# An antibody Fv against the DNA-binding protein HRm

The surface covered on HRm, a DNA-binding protein from Rhizobium meliloti, ran along a charged, polar helix, through a glycine loop and onto neighbouring strands. The structures and outcomes were computed, so each change in binding was a prediction rather than a measurement.

Target: MNKNELVAAVADKAGLSKADASSAVDAVFETIQGELKNGGDIRLVGFGNFSVSRREASKGRNPSTGAEVDIPARNVPKFTAGKGLKDAVN

Starting design: VH: QVQLVQSGAEVKKPGASVKVSCKASGYTFNRHAINWMRQAPGQGLEWMGWIVPKKGWPTYADKFQGRVTFTLDTSISTAYMELSRLRSDDTAVYYCAREVVSKNYALDYWGQGTLVTVSS VL: DVVMTQSPLSLPVTLGQPASISCRSSQSLVSFTDKNLLHWYLQKPGQSPQLLIYLASKRASGVPDRFSGSGSGTDFTLKISRVEAEDVGVYYCMQVLQVPYTFGQGTKLEIK

Modelled complex:
């Protein structure tokens, strides 16, 4: 199922036009992205949690030269499934 | 009324560090990332990175990685940019700006700018 | 890095005449939600930049309707239908699709 098929399914389930369903689906994902970008999280009880963790700065090695290089800290978005979602697929 | 007020102009020698402050008011400080830009005399705008106030986590443009540090004091709604090992080509006006998620990361309010002069 | 290229870099205009500024990106600025992640700023003489247009076409609060933005993908245009003296300054496009955020070189609008 791709994004267009997801929108069509949402339109059918919610009794919405395809245009309204498309706007609603886009707004959900943009809201999640914006909350994570600002360092927040989205907790959907029974479904899962969208969050951000930070990977600390570290040392690596240039594969071409063998020289030590600095790997900067970075933010890692993640999703952790809740019990309801885990149960639904088992 | 949203306002970003920056610290005053600074004159530095090569090899020194500078720390510019950006005090925010008129909005919920932890709901908006603070971006930092600079503008060399007669030149265009250059993005340096951002800091997210809710976590205090910075992201730096690669060019400044290792020389720039973004920090916060949330108790006074203030962001800081510190640039170390200054050189003459770091002479610029430094700006802070508020990022807005609802306008897809547009920078809707900017500080007045802080001139940093590095004597050659 | 996404390279943003503006033209012209200098734009002398007669008061009351239209002006048009081009901004091109080295790659598409369309997000996964079909939005053009391109913003326009005006820096008036001696001032900090101010947001003028966001998402290629939406006017920021307080921006007169003589300003309009258009374009999609890699080609964007800012238009001023009738230039006023207060429109003097440097116009910058900015992409926010990916880090690092990047600006065009700027277009200096002057009254001739």
């Amino acid at each position: 199922m791709n994004k267009n098929e997801l929108v069509a399914a949402v339109a059918d389930k919610a009794g919405l036009s395809k245009a309204d369903a498309s706007s609603a689906v886009d707004a959900v994902f943009e809201t999640i992205q914006g909350e994570l970008k600002n360092g927040g999280d989205i907790r959907l009880v029974g479904f899962g949690n969208f969050s951000v963790s930070r990977r600390e700065a570290s040392k690596g090695r240039n594969p071409s030269t063998g020289a030590e290089v600095d790997i900067p800290a970075r933010n890692v978005p993640k999703f952790t499934a809740g019990k309801g979602l885990k149960d639904a697929v088992n | 009324q949203v306002q970003l007020v920056q610290s005053g102009a600074e004159v530095k020698k090569p090899g020194a560090s500078v720390k510019v402050s950006c005090k925010a008011s008129g909005y919920t400080f932890n709901r908006h990332a603070i971006n930092w830009m600079r503008q060399a005399p007669g030149q265009g705008l250059e993005w340096m990175g951002w800091i997210v106030p809710k976590k205090g986590w910075p992201t730096y443009a690669d060019k400044f990685q290792g020389r720039v540090t973004f920090t916060l004091d949330t108790s006074i709604s203030t962001a800081y940019m510190e640039l170390s090992r200054l050189r003459s080509d770091d002479t610029a006006v430094y700006y802070c700006a508020r990022e807005v998620v609802s306008k897809n990361y547009a920078l809707d309010y900017w500080g007045q700018g802080t001139l940093v002069t590095v004597s050659s | 890095d996404v390279v943003m290229t503006q033209s012209p870099l200098s734009l002398p205009v007669t008061l009351g005449q239209p002006a048009s500024i081009s901004c091109r990106s080295s790659q598409s600025l369309v997000s996964f939600t079909d939005k053009n992640l391109l913003h326009w700023y005006l820096q008036k003489p001696g001032q900090s930049p101010q947001l003028l247009i966001y998402l290629a076409s939406k006017r920021a609060s307080g921006v007169p309707d003589r300003f309009s933005g258009s374009g999609s993908g890699t080609d964007f245009t800012l238009k001023i239908s009738r230039v006023e003296a207060e429109d003097v300054g440097v116009y910058y496009c900015m992409q926010v699709l990916q880090v690092p955020y990047t600006f065009g070189q700027g277009t200096k609008l002057e009254i001739k």

Binder residues are marked HC (heavy chain) or LC (light chain) and numbered sequentially along each chain; unmarked residues are the target's. Each trial was compared with the parent, the best design so far, and its changes were kept only where stated.

## The helix face

Trial 1 changed N to T at HC position 30 and A to F at LC position 60, neither in steady contact with the target. Predicted affinity was essentially unchanged. The replacements also made no steady contact, which probably explained the result.

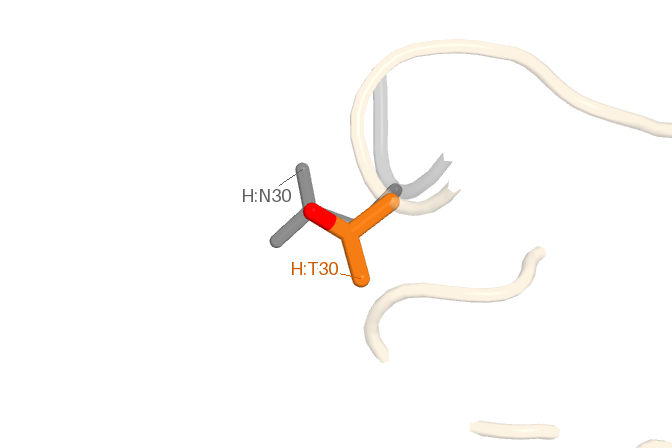
HC N to T at position 30, with the old side chain gray and the new orange; target residues, blue in other close-ups, were too distant to draw. Throughout, dashed lines are the polar contacts of just the one model drawn; the description keeps to bonds found in a majority of the models.

Trial 2 changed A to P at HC position 33, V to Q at HC 52, V to P at HC 101 and L to T at LC 29. The old residues respectively grazed N38, rested on N38, lay against G34 and made no steady contact. The predicted effect was neutral. HC Q52 still met N38 and both prolines only brushed the helix, so new N38 contacts from HC P53 and HC K54 may have offset small losses.

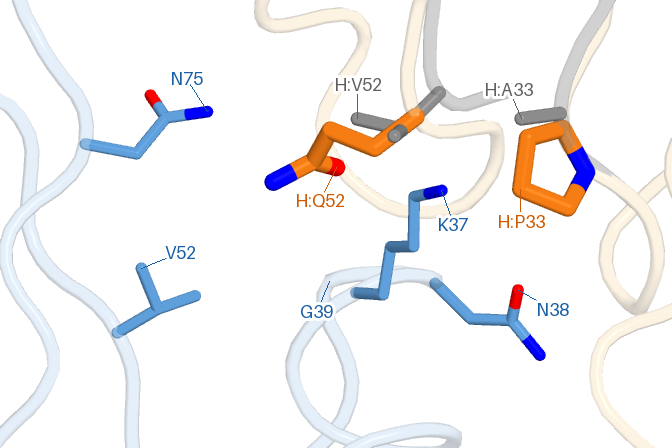
HC V to Q at position 52 and A to P at 33, with K37, N38 and N75.

Trial 3 changed N to R at HC position 104, which had grazed E30, and F to S at LC position 32, which had covered F29. The design was predicted to bind slightly worse. HC R104 formed a salt bridge with E30, while LC S32 kept a backbone hydrogen bond to K3 but left F29. Lost aromatic packing may have outweighed the added charge pairing.

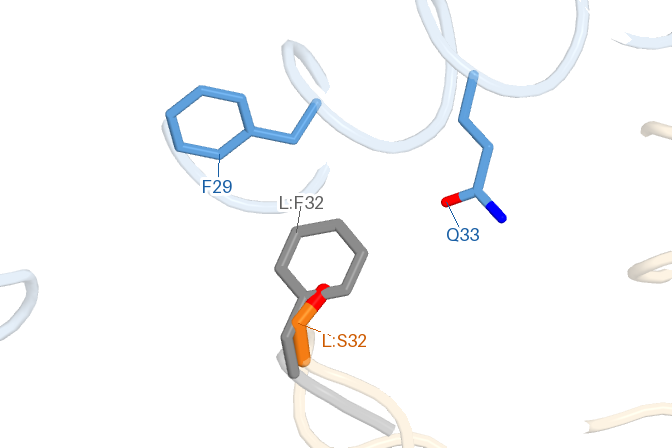
LC F to S at position 32, with F29 and Q33.

## The helix end and glycine loop

Trial 4 changed W to Y at HC position 50, V to H at HC 52, K to V at HC 54 and F to M at LC 32. These had respectively touched K37, N38, E35 with G39 and G40, and F29. Predicted affinity decreased. HC Y50 and HC H52 hydrogen-bonded to K37, HC V54 met N38 without the former E35 salt bridge, and LC M32 retained F29. The new polar bonds may have compensated poorly for lost packing, though no change was isolated.

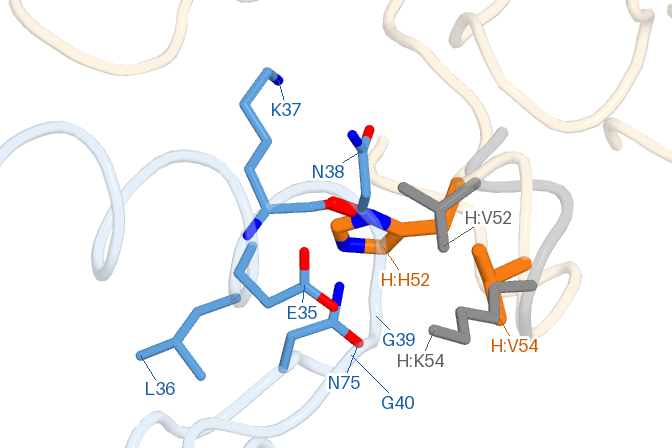
HC V to H at position 52 and K to V at 54, with E35 through G40 and N75.

Trial 5 changed K to S at HC position 54, the partner of E35, and D to Q at LC position 34, marginally touching K3. The design was predicted to bind about equally well. HC S54 hydrogen-bonded to the N38 backbone and LC Q34 stayed marginal, suggesting that the lysine's salt bridge was replaceable.

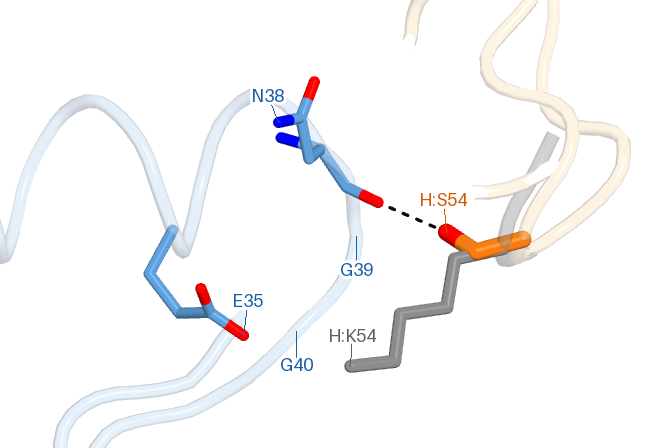
HC K to S at position 54, with E35, N38, G39 and G40.

Trial 6 changed V to Y at HC position 52, against N38, and K to Y at HC position 55, bonded to the G39 backbone. This was a poorer predicted binder. HC Y52 stayed on N38 and HC Y55 spread over E35 and the loop, but HC R31 lost its N38 bond and HC K54 its salt bridge. The two rings may have displaced their neighbours.

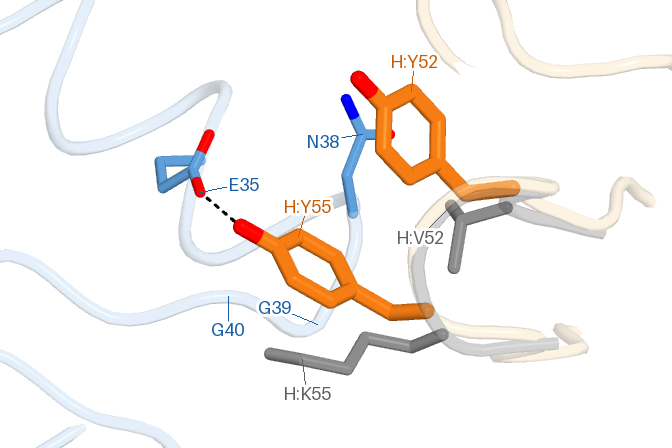
HC K to Y at position 55 and V to Y at 52, with E35, N38, G39 and G40, the old binder overlaid on the new pose.

Trial 7 changed K to R at HC position 54, paired with E35, and Q to L at LC position 98, which lacked steady contact. Predicted affinity hardly moved. HC R54 preserved the salt bridge and added packing against N38, consistent with a conservative exchange, while LC L98 stayed clear.

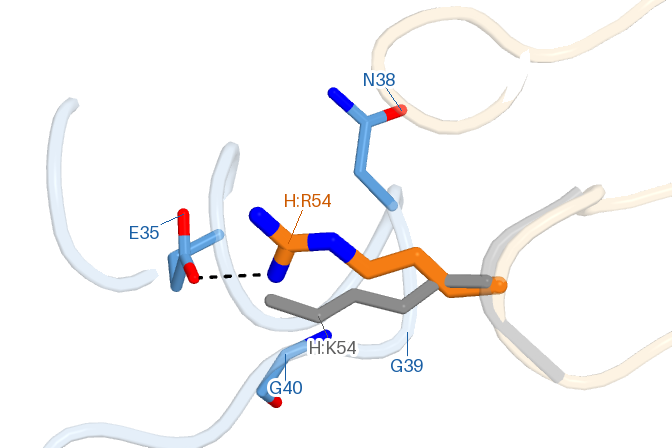
HC K to R at position 54, with E35, N38, G39 and G40.

## The acidic patch and strand edge

Trial 8 changed N to Y at HC position 104, grazing E30, and T to N at LC position 33, which lay against D26 and E30 and hydrogen-bonded to the latter. The predicted effect was negative. Both replacements bonded to E30, but LC K35 lost its salt bridge there, perhaps through competition for the same carboxylate.

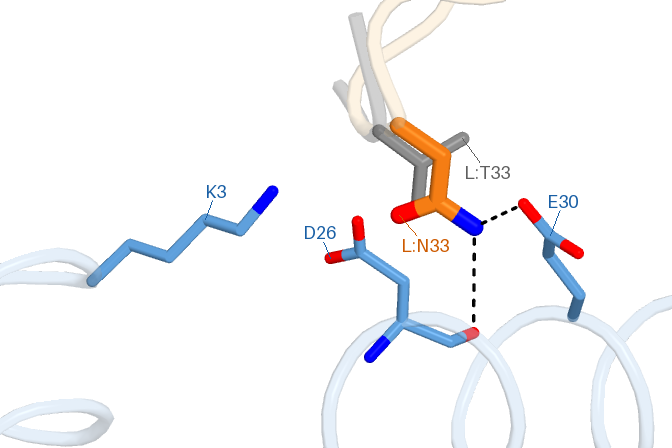
LC T to N at position 33, with K3, D26 and E30.

Trial 9 changed P to Y at HC position 58, which had a backbone hydrogen bond to R54, and D to Q at LC position 34, near K3. Predicted binding stayed about level. LC Q34 made no steady contact, and HC Y58 reached A73 while keeping the R54 bond, which presumably did not require proline.

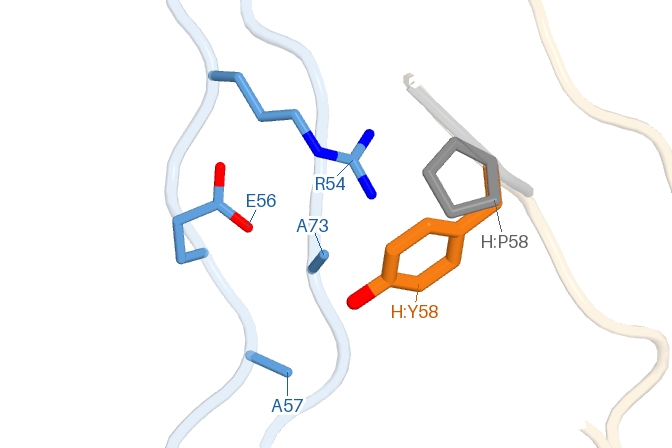
HC P to Y at position 58, with R54, E56, A57 and A73.

## Around K37 and N38

Trial 10 changed A to L at HC position 33, which scarcely reached N38, and V to N at HC position 100, which had no steady contact. The design was predicted to bind better and became the parent. HC L33 packed against K37 and N38, while HC N100 stayed clear. Nearby, HC N30 gained a backbone bond to N38, LC Y101 bonded to K37, and farther off LC D34 paired with K3. Leucine plausibly filled space left by alanine, although neither change was tested alone.

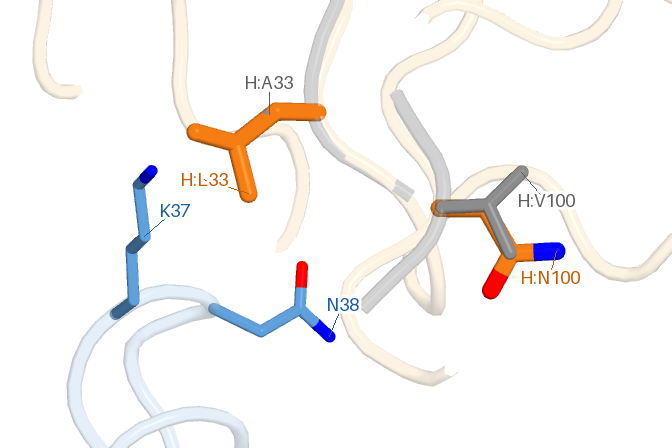
HC A to L at position 33 and V to N at 100, with K37 and N38.

Trial 11 changed L to D at HC position 33, against K37 and N38, and W to Y at HC position 57, across target V52, S53, R54 and N75. Predicted affinity decreased sharply. HC D33 formed a salt bridge with K37, and HC Y57 kept the same partners. Burying a carboxylate where HC E99 already paired with K37 may have been costly, as may shrinking the ring.

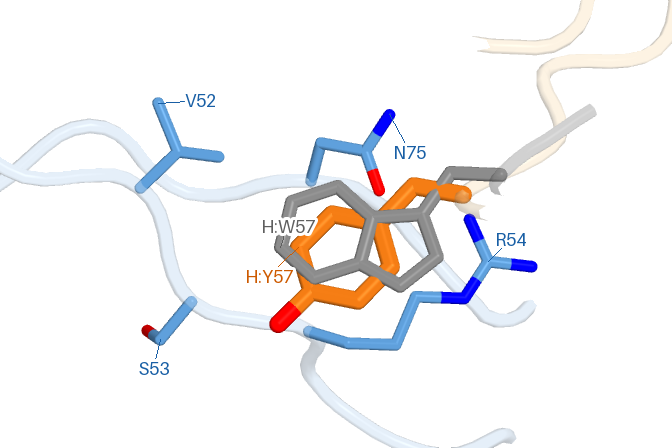
HC W to Y at position 57, with target V52, S53, R54 and N75.

Trial 12 changed N to T at HC position 30, with its backbone bond to N38, and N to L at HC position 104, grazing E30. Expected to be a slightly stronger binder, this design became the parent. HC T30 only brushed N38, whereas HC L104 lay against E30. Leucine may have covered the glutamate's aliphatic portion without competing for its charge.

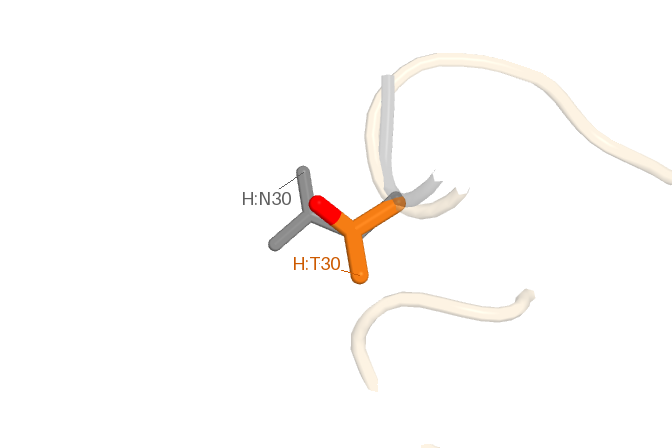
HC N to T at position 30, with no target residue near enough to draw.

Trial 13 changed P to V at HC position 53, V to A at HC 101, K to L at HC 103 and D to G at LC 34. HC V101 had rested on G34, LC D34 had paired with K3 while close to D26, and the others lacked steady contact. The predicted effect was positive, and all four changes were carried forward. Of the new residues only HC A101 held a contact, still with G34, while HC Y105 gained packing against Q33 and HC K54 against G39. Relief of repulsion from D26, or closer seating over the helix, could have contributed.

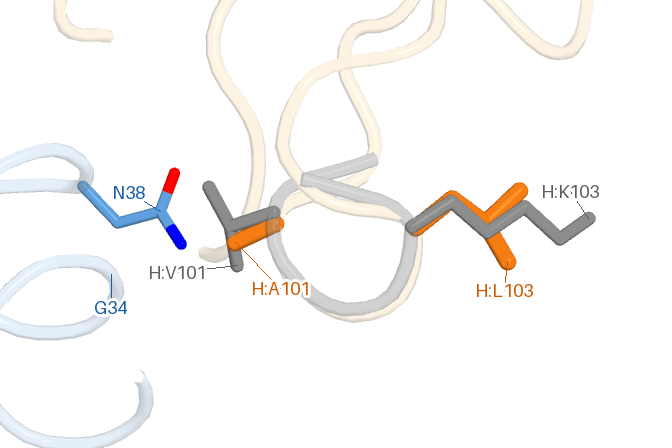
HC V to A at position 101 and K to L at 103, with G34 and N38.

Trial 14 changed V to N at HC position 52, against N38, and K to R at HC position 54, by then touching only G39. The design was predicted to bind worse. HC N52 bonded to the K37 backbone and HC R54 paired with E35, but HC L33 left N38 and HC A101 left G34. Because arginine had been tolerated in trial 7, asparagine seemed the likelier cause.

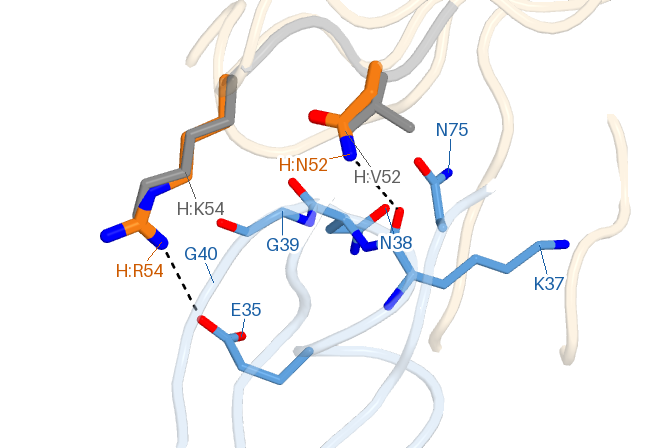
HC K to R at position 54 and V to N at 52, with E35, K37, N38 and G39.

## The two flanks

Trial 15 changed P to D at HC position 58, bonded to R54, and T to R at LC position 33, seated on D26 and E30. The result was a much poorer predicted binder. HC D58 added a salt bridge with R54, but LC R33 left the acidic pair for K3 and F29, and LC F32 lost its K3 bond. Despite its complementary charge, arginine was possibly too long for the threonine's site.

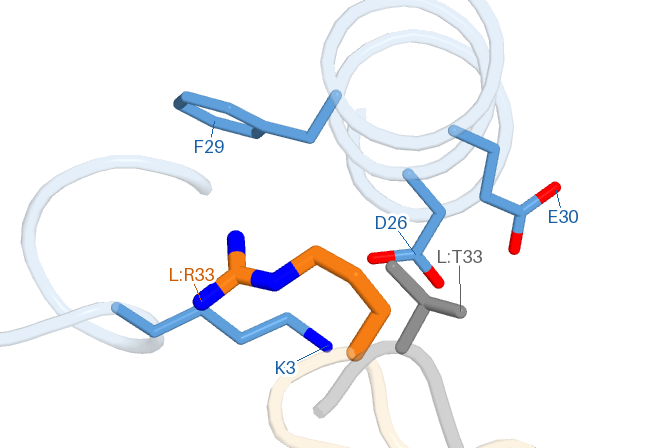
LC T to R at position 33, with K3, D26, F29 and E30.

## The whole interface

The best design came from trial 13 and included the changes of trials 10 and 12. It was predicted to bind far better than the start, with a confidently modelled interface.

Final design: VH: QVQLVQSGAEVKKPGASVKVSCKASGYTFTRHLINWMRQAPGQGLEWMGWIVVKKGWPTYADKFQGRVTFTLDTSISTAYMELSRLRSDDTAVYYCARENASLLYALDYWGQGTLVTVSS VL: DVVMTQSPLSLPVTLGQPASISCRSSQSLVSFTGKNLLHWYLQKPGQSPQLLIYLASKRASGVPDRFSGSGSGTDFTLKISRVEAEDVGVYYCMQVLQVPYTFGQGTKLEIK

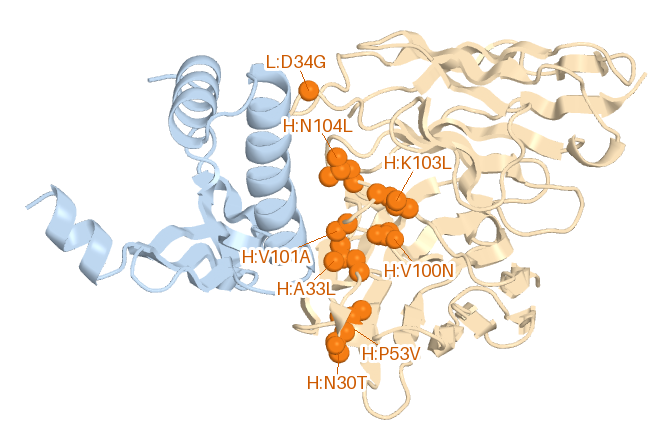
The final complex, with the target pale blue, the binder pale orange and side chains differing from the start as orange spheres.

The predictions favored enclosing K37 and N38 with nonpolar side chains (HC L33, HC W50 and HC V52), with HC E99 and LC Y101 as polar partners for K37. Along the helix, the favored design placed small HC A101 over G34, aromatic HC Y105 on Q33, aliphatic HC L104 on E30 and aromatic LC F32 on F29. Compact, polar LC T33 and cationic LC K35 met the acidic patch, HC K55 held the glycine loop, and the broad ring of HC W57 covered the strands.

HC positions 54 and 58 tolerated some variation. Although changes were always tested in combination, the predictions argued against charge at HC 33, rings or asparagine at HC 52, smaller side chains at HC 50, HC 57 or LC 32, and longer ones at LC 33. An added salt bridge or hydrogen bond often failed to improve predicted binding when existing packing was disturbed.